A helical minibinder against ribosomal protein uS8

The starting design was a 67-residue minibinder that laid its first helix across the bacterial small ribosomal subunit protein uS8, with a second helix adding support. Every structure and binding effect described here was a computational prediction, not a measurement.

Target sequence: MMTDPISDMLTRIRNGNLVYKEYVDVPYSKMKEEILKVLKEEKYIKDYECVTEDKRKLLRVYLLYLPGKRRVINEIKRISTPGRRIYVDKKNIPVVKEGYGIAVLTTSKGIMSNKKAKEIGIGGEVLFYIW

Starting design: SQEEVIEELLVRLFKIGNRITYLINKFKDIKEKGGKMSKEDVEKALRALRFILSEIKQIKKILKENQ

In silico complex, binder last:
Amino acid sequence: MMTDPISDMLTRIRNGNLVYKEYVDVPYSKMKEEILKVLKEEKYIKDYECVTEDKRKLLRVYLLYLPGKRRVINEIKRISTPGRRIYVDKKNIPVVKEGYGIAVLTTSKGIMSNKKAKEIGIGGEVLFYIW
Amino acid sequence: SQEEVIEELLVRLFKIGNRITYLINKFKDIKEKGGKMSKEDVEKALRALRFILSEIKQIKKILKENQ
């Protein structure tokens, strides 16, 4: 039984990044796909795609590295979990590493970065930080 | 390869944009709270500006090396 599917995905990304994998696979969900869209837009991952293997739907996450085996992702920190949900209103949207990183939030208008949440003036649940 | 160079440039430009967005939001918050910058506020802003300048220098170097 998977108790935190988001943490599972983030752990697979973290572990793949540490050993310079080209990609990692995670079980599909719409929420995961929307998170990956934000990570691609923010240039933390190269790309993602939905693939089917043995009649199972997966998200293939292509990891991003700069020349010289330099990692783009330095750290991922899970914030809100099923056992302890963390919400912020529009006045308390987090700032990550003085703008070097981002926070990813679930809001009533979708999954988005802290930058976009601040821009539109909406709070939500803080899923994780990445830098 | 050309694709790898373009990808590195895009990553660096996005990092610059994130730092600029941070600065804009920080100055907006300071303005709303009476317009006073603490020493800590100045130090954080300078760190962000120095990062931006460093990234711009690196982008120029990459572009020159791939002319």
């Amino acid at each position: 039984m998977m108790t935190d599917p988001i943490s599972d995905m983030l752990t697979r990304i973290r572990n793949g990044n540490l050993v310079y994998k080209e990609y990692v696979d995670v079980p599909y969900s719409k929420m995961k796909e929307e998170i990956l869209k934000v990570l691609k837009e923010e240039k933390y991952i190269k790309d993602y795609e939905c693939v089917t293997e043995d009649k199972r739907k997966l998200l293939r996450v292509y990891l991003l590295y700069l020349p010289g085996k330099r990692r783009v992702i330095n750290e991922i920190k899970r914030i809100s979990t099923p056992g302890r949900r963390i919400y912020v209103d529009k006045k308390n949207i987090p700032v990550v590493k003085e703008g070097y990183g981002i926070a990813v939030l679930t809001t009533s208008k979708g999954i988005m970065s802290n930058k976009k949440a601040k821009e539109i003036g909406i709070g939500g649940e803080v899923l994780f930080y990445i830098w | 390869s050309q694709e790898e160079v373009i990808e590195e440039l895009l990553v660096r430009l996005f990092k610059i944009g994130n730092r600029i967005t941070y600065l804009i939001n920080k100055f907006k918050d300071i303005k709303e709270k009476g317009g006073k910058m603490s020493k800590e506020d100045v130090e954080k802003a300078l760190r962000a500006l120095r990062f931006i300048l460093s990234e711009i220098k690196q982008i120029k170097k990459i572009l020159k090396e791939n002319q």

Early in the first helix, the binder's Glu7, Glu8 and Val11 met the target's Lys46, Leu64, Leu66 and Arg70. Midway along, its Phe14, Lys15 and Asn18 faced the target's Glu42, Lys43, Tyr44, Tyr100 and Lys115. The binder's Arg19 and Tyr22, with Lys44, Arg47 and Phe51 from the second helix, gathered around a target loop running from Val95 to Tyr100. Each variant was built on the working design, the best up to that point, and compared with it.

The first swap was R19Q. The binder's Arg19 had formed a salt bridge with the target's Glu98, hydrogen-bonded to its backbone and lain along Glu98, Gly99 and Tyr100. The variant was probably a far worse binder. No reliable bound arrangement emerged, so its contacts could not be read, though losing a positive charge beside Glu98 was a plausible cause.

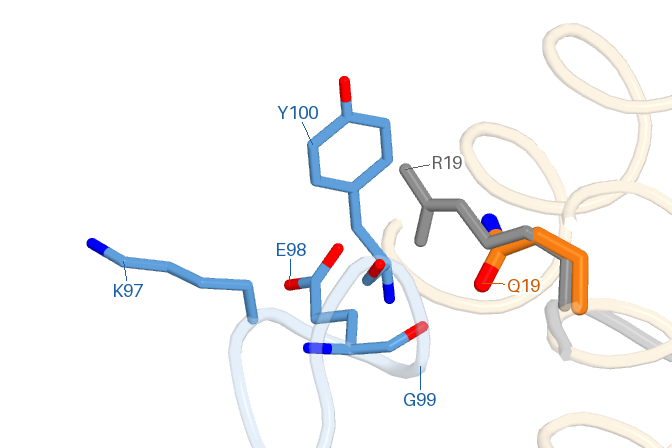
R19Q laid onto the earlier design's pose near target Lys97 to Tyr100, with the old side chain gray, the new one orange and target residues blue. These views use one predicted model apiece and draw its polar contacts as dashes; the text goes by what most predictions agree on, which may be fewer bonds.

R47E reversed a charge on the binder's second helix, where Arg47 had paired with the target's Glu98. The predicted verdict was that it destabilized binding. Glu47 made no lasting contact, and although the binder's Lys44 picked up a salt bridge to Glu98, Arg19 lost its own. An acid probably suited this acidic neighborhood poorly.

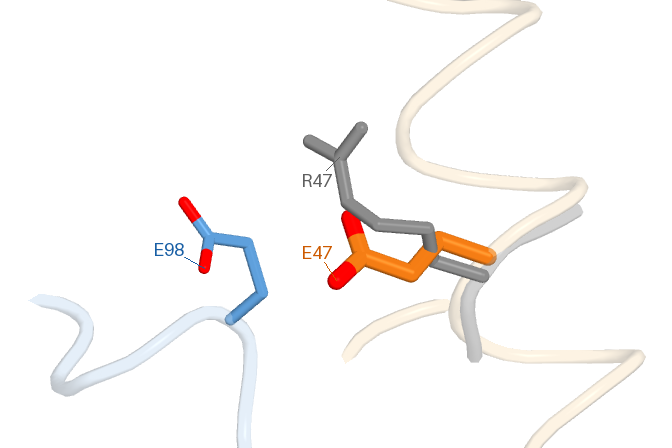
R47E beside target Glu98.

L10Q replaced a binder leucine that only grazed the target's Lys43. The resulting binder was predicted to hold about as tightly as the working design, and the swap was not kept. Gln10 also just brushed Lys43, so there was apparently little to gain or lose in this setting.

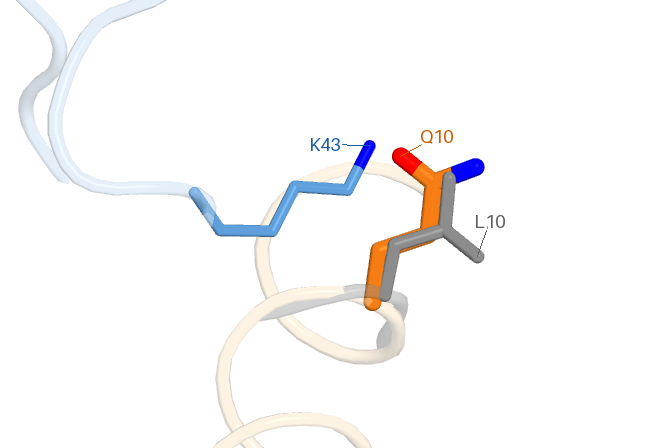
L10Q beside target Lys43.

L10K put a positive charge in place of the same leucine, at the fringe of the target's Lys43. Basically, it moved predicted binding nowhere. Lys10 had no persistent contact with the target, which may explain why the added charge carried no evident cost.

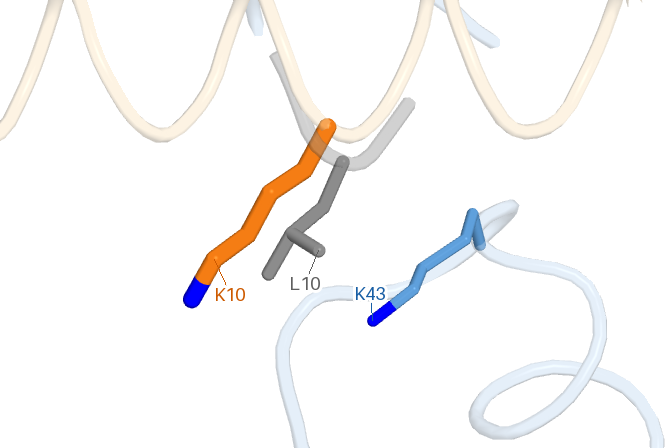
L10K beside target Lys43.

R19L exchanged the binder arginine that bonded to the target's Glu98 for a hydrophobic side chain. This was probably a worse binder. Leu19 still rested against Gly99 and Tyr100, and the binder's Glu55 gained a hydrogen bond to Tyr100, but both polar links from position 19 to Glu98 were gone. Packing alone seemed not to replace them.

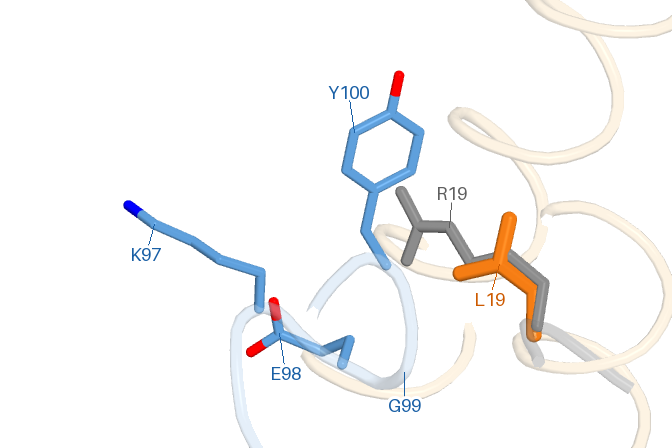
R19L near target Lys97, Glu98, Gly99 and Tyr100.

K44D changed a second-helix lysine of the binder that had leaned on the target's Glu98. The computed effect on binding was destabilizing. Asp44 placed a negative charge near Glu98, and the binder's Lys15 lost its hydrogen bonds to the target's Tyr44 and the Tyr100 backbone. Repulsion may have disturbed the fit beyond the swapped position.

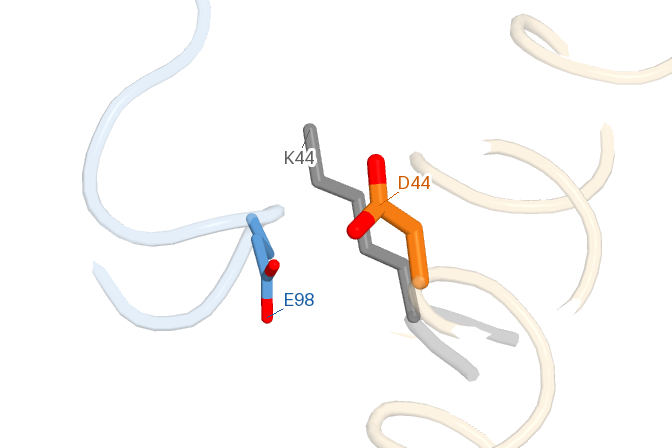
K44D beside target Glu98.

Y22R replaced the binder tyrosine that covered the target's Val95, Glu98 and Gly99. The result was predicted to bind far more loosely than the working design. The model could not place it on the target with confidence. Arginine might in principle have paired with Glu98, but the broad aromatic ring appeared to matter more here.

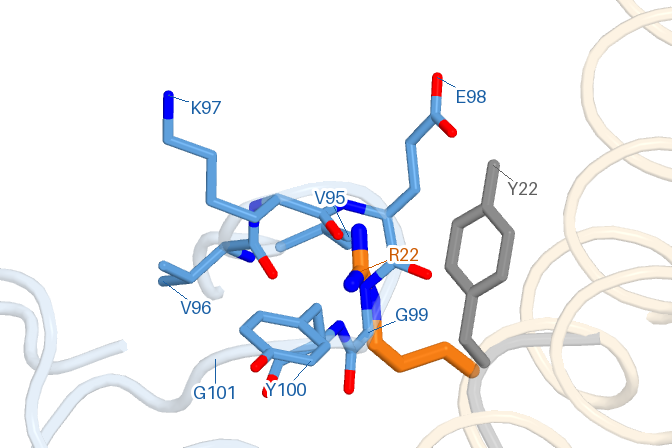
Y22R laid onto the earlier design's pose, with target Val95 to Gly101.

N18Y enlarged the binder's Asn18, which had hydrogen-bonded to the target's Glu42 and Lys115. It pushed predicted binding downward. Tyr18 bonded to the side chain and backbone of Glu42 and pressed against the target's Tyr44 and Ile102, but gave up Lys115. The added packing evidently did not compensate, perhaps because a compact amide, able to donate and accept hydrogen bonds, fitted better between an acid and a base.

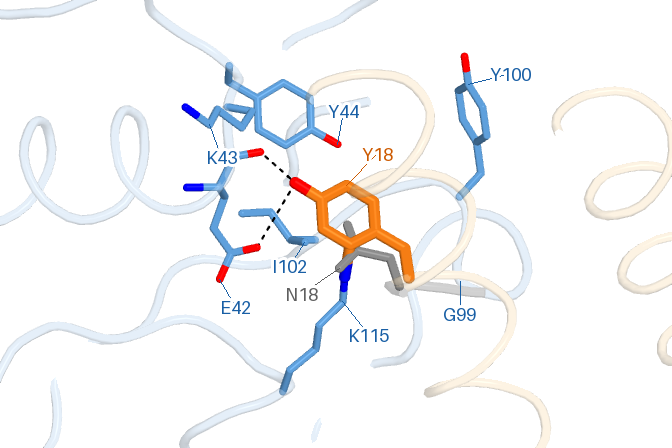
N18Y among target residues including Glu42, Tyr44, Ile102 and Lys115.

R19K kept the charge of the binder's Arg19, which had lain along the target's Glu98 to Tyr100, while making its tip smaller. This was probably a better binder, and it became the working design. Lys19 retained the hydrogen bond to the Glu98 backbone and the contact with Tyr100, but showed no salt bridge. The contacts did not explain the gain, though a slimmer cation may have fitted the loop more easily.

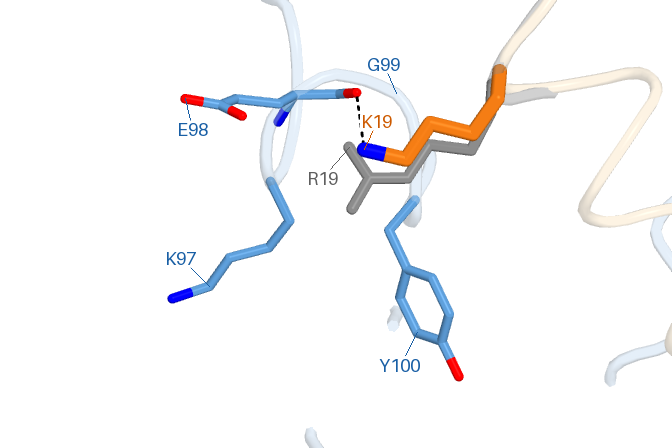
R19K near target Lys97, Glu98, Gly99 and Tyr100.

F14K replaced a binder phenylalanine that by then rested on the target's Glu41, Glu42 and Lys43. The swap was predicted to stabilize binding and was carried forward alongside R19K. Lys14 stayed against Glu42 and Lys43 and hydrogen-bonded to the Glu41 backbone, despite approaching the like charge of Lys115. The binder's Glu7 also gained a salt bridge to Lys43. This charged surface may have accommodated a flexible chain better than a rigid ring.

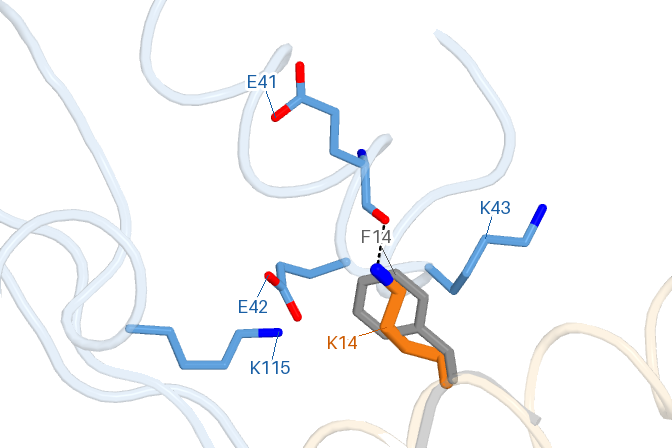
F14K near target Glu41, Glu42, Lys43 and Lys115.

F51Q removed the binder's second-helix ring that sat against the target's Tyr100. The variant was modelled as a looser binder than the working design. Gln51 did not settle against the target, which suggested that nonpolar packing on Tyr100 had been worth having.

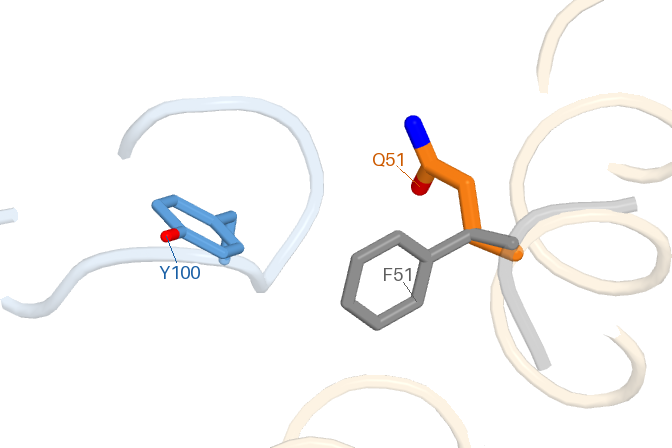
F51Q beside target Tyr100.

K19Q neutralized the binder's Lys19, which bonded to the target's Glu98 backbone and in this design touched Gly99 and Tyr100. Basically, predicted binding went down. Gln19 kept all those contacts, although the binder's Lys14 lost its bond to the Glu41 backbone. Together with the earlier glutamine and leucine variants, this pointed to the positive charge itself being useful, even without a direct salt bridge.

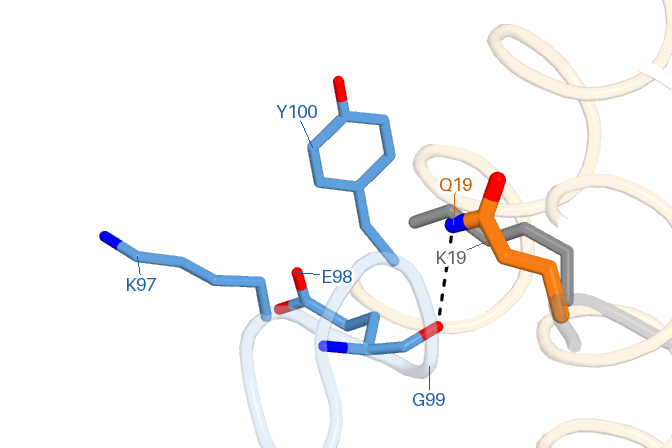
K19Q near target Lys97, Glu98, Gly99 and Tyr100.

Y22T shrank the binder tyrosine that spanned the target's Val95, Glu98 and Gly99. The variant was probably a far worse binder. Thr22 reached only Gly99, and the bond from the binder's Lys14 to the Glu41 backbone disappeared. A short, branched side chain apparently could not cover the loop as the ring had.

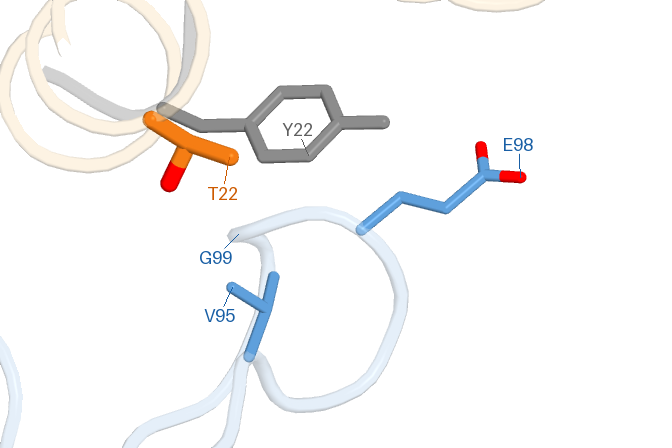
Y22T near target Val95, Glu98 and Gly99.

K14L replaced the binder lysine that bonded to the target's Glu41 backbone and lay against Glu42 and Lys43. The predicted verdict was neutral, and Lys14 stayed. Leu14 preserved the packing while shedding both the hydrogen bond and the like-charge approach to Lys115. Those changes may have cancelled, or the earlier gain may have come mainly from removing phenylalanine.

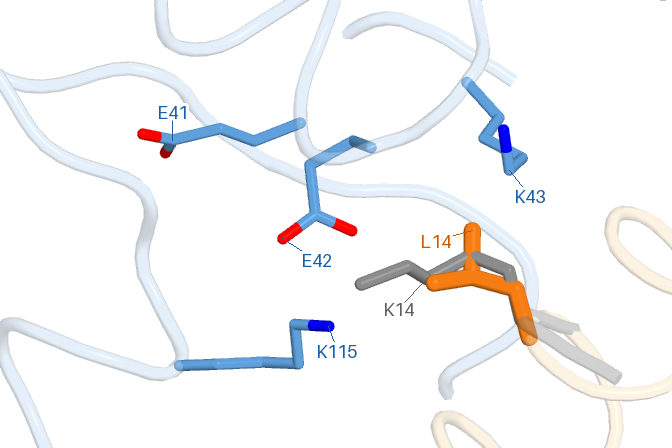
K14L near target Glu41, Glu42, Lys43 and Lys115.

E3N removed a charge near the binder's amino terminus, where Glu3 had no stable target contact. The result was expected to bind about as tightly as the working design and was not adopted. Asn3 likewise stayed clear, consistent with a position outside the interface.

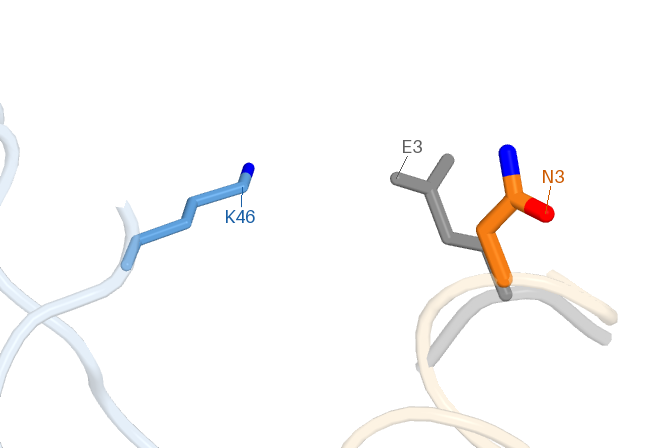
E3N with target Lys46.

L10Q came up again, now on the F14K/R19K design, in which the binder's Leu10 rested against the target's Lys43. It pushed predicted binding upward and joined the working design. Gln10 kept that contact and added a hydrogen bond to Lys43, while the binder's Glu7 traded its salt bridge with Lys43 for contact with Lys46. The same swap had been neutral earlier, so the intervening changes, perhaps nearby F14K, had probably brought a partner within the amide's reach.

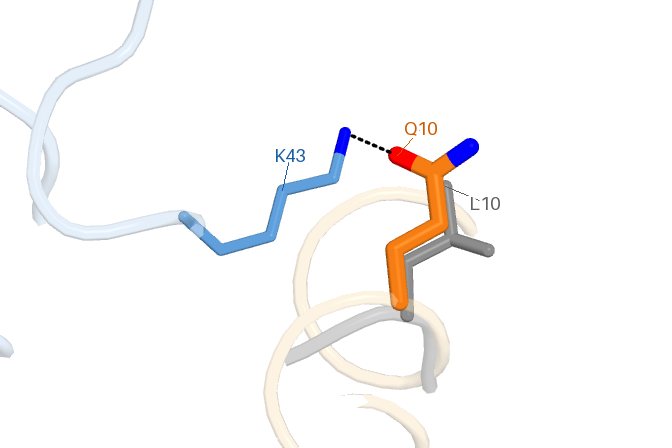
L10Q beside target Lys43.

T21V exchanged the hydroxyl of the binder's Thr21, which touched the target's Lys115, for a methyl group. This was probably a neutral change for binding, and threonine stayed. Val21 made the same contact, suggesting that shape counted for more than the hydroxyl.

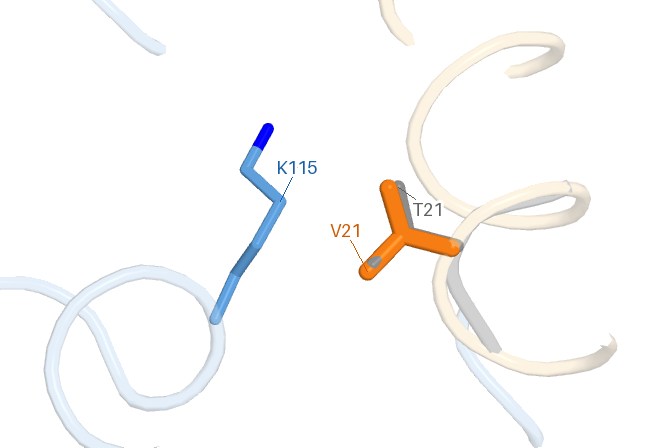
T21V beside target Lys115.

Y22K put a flexible cation in place of the binder ring lying over the target's Val95, Glu98 and Gly99. It was predicted to be strongly destabilizing for binding. No dependable model of the complex resulted. As with arginine and threonine, the likeliest reason was the loss of a flat surface against the loop.

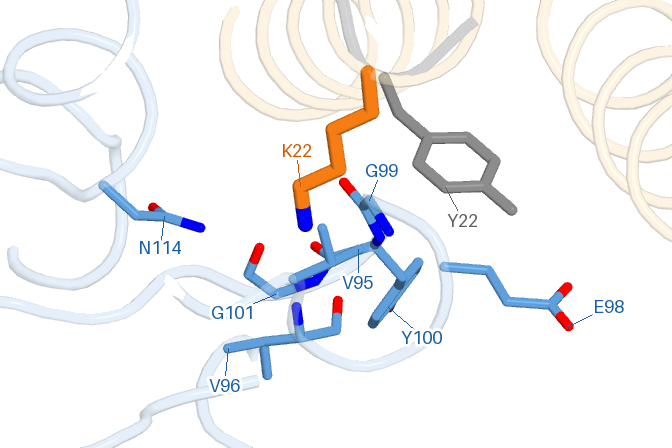
Y22K laid onto the earlier design's pose, near target residues including Val95, Glu98, Gly99 and Tyr100.

The best design overall was L10Q/F14K/R19K. It was predicted to bind far better than the start, and its interface was modelled with confidence.

Final design: SQEEVIEELQVRLKKIGNKITYLINKFKDIKEKGGKMSKEDVEKALRALRFILSEIKQIKKILKENQ

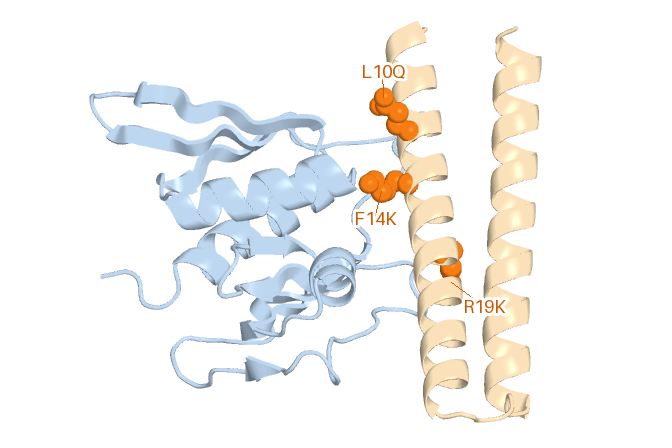
The whole final complex, with the target pale blue, the binder pale orange and the side chains that differ from the start as orange spheres.

The predictions favored, above all, a binder that covered the target's Val95 to Tyr100 loop and placed positive charge near Glu98. On the binder, that meant tyrosine at 22, phenylalanine at 51 against the target's Tyr100, a cation at 19, with lysine preferred to arginine, and basic residues kept at 44 and 47. Along the target's Glu41 to Lys43 and Lys115, they favored asparagine at binder position 18, lysine or leucine at 14, and glutamine at 10 once F14K and R19K were present. Position 21 accepted threonine or valine, and position 3 seemed to matter little. The binder's Glu7, Glu8, Val11 and Lys15 also held contacts in the final model but were never varied. The predictions disfavored acids near the target's Glu98, an uncharged residue at binder position 19, the bulky rings tried at 14 and 18, and giving up the rings at 22 and 51.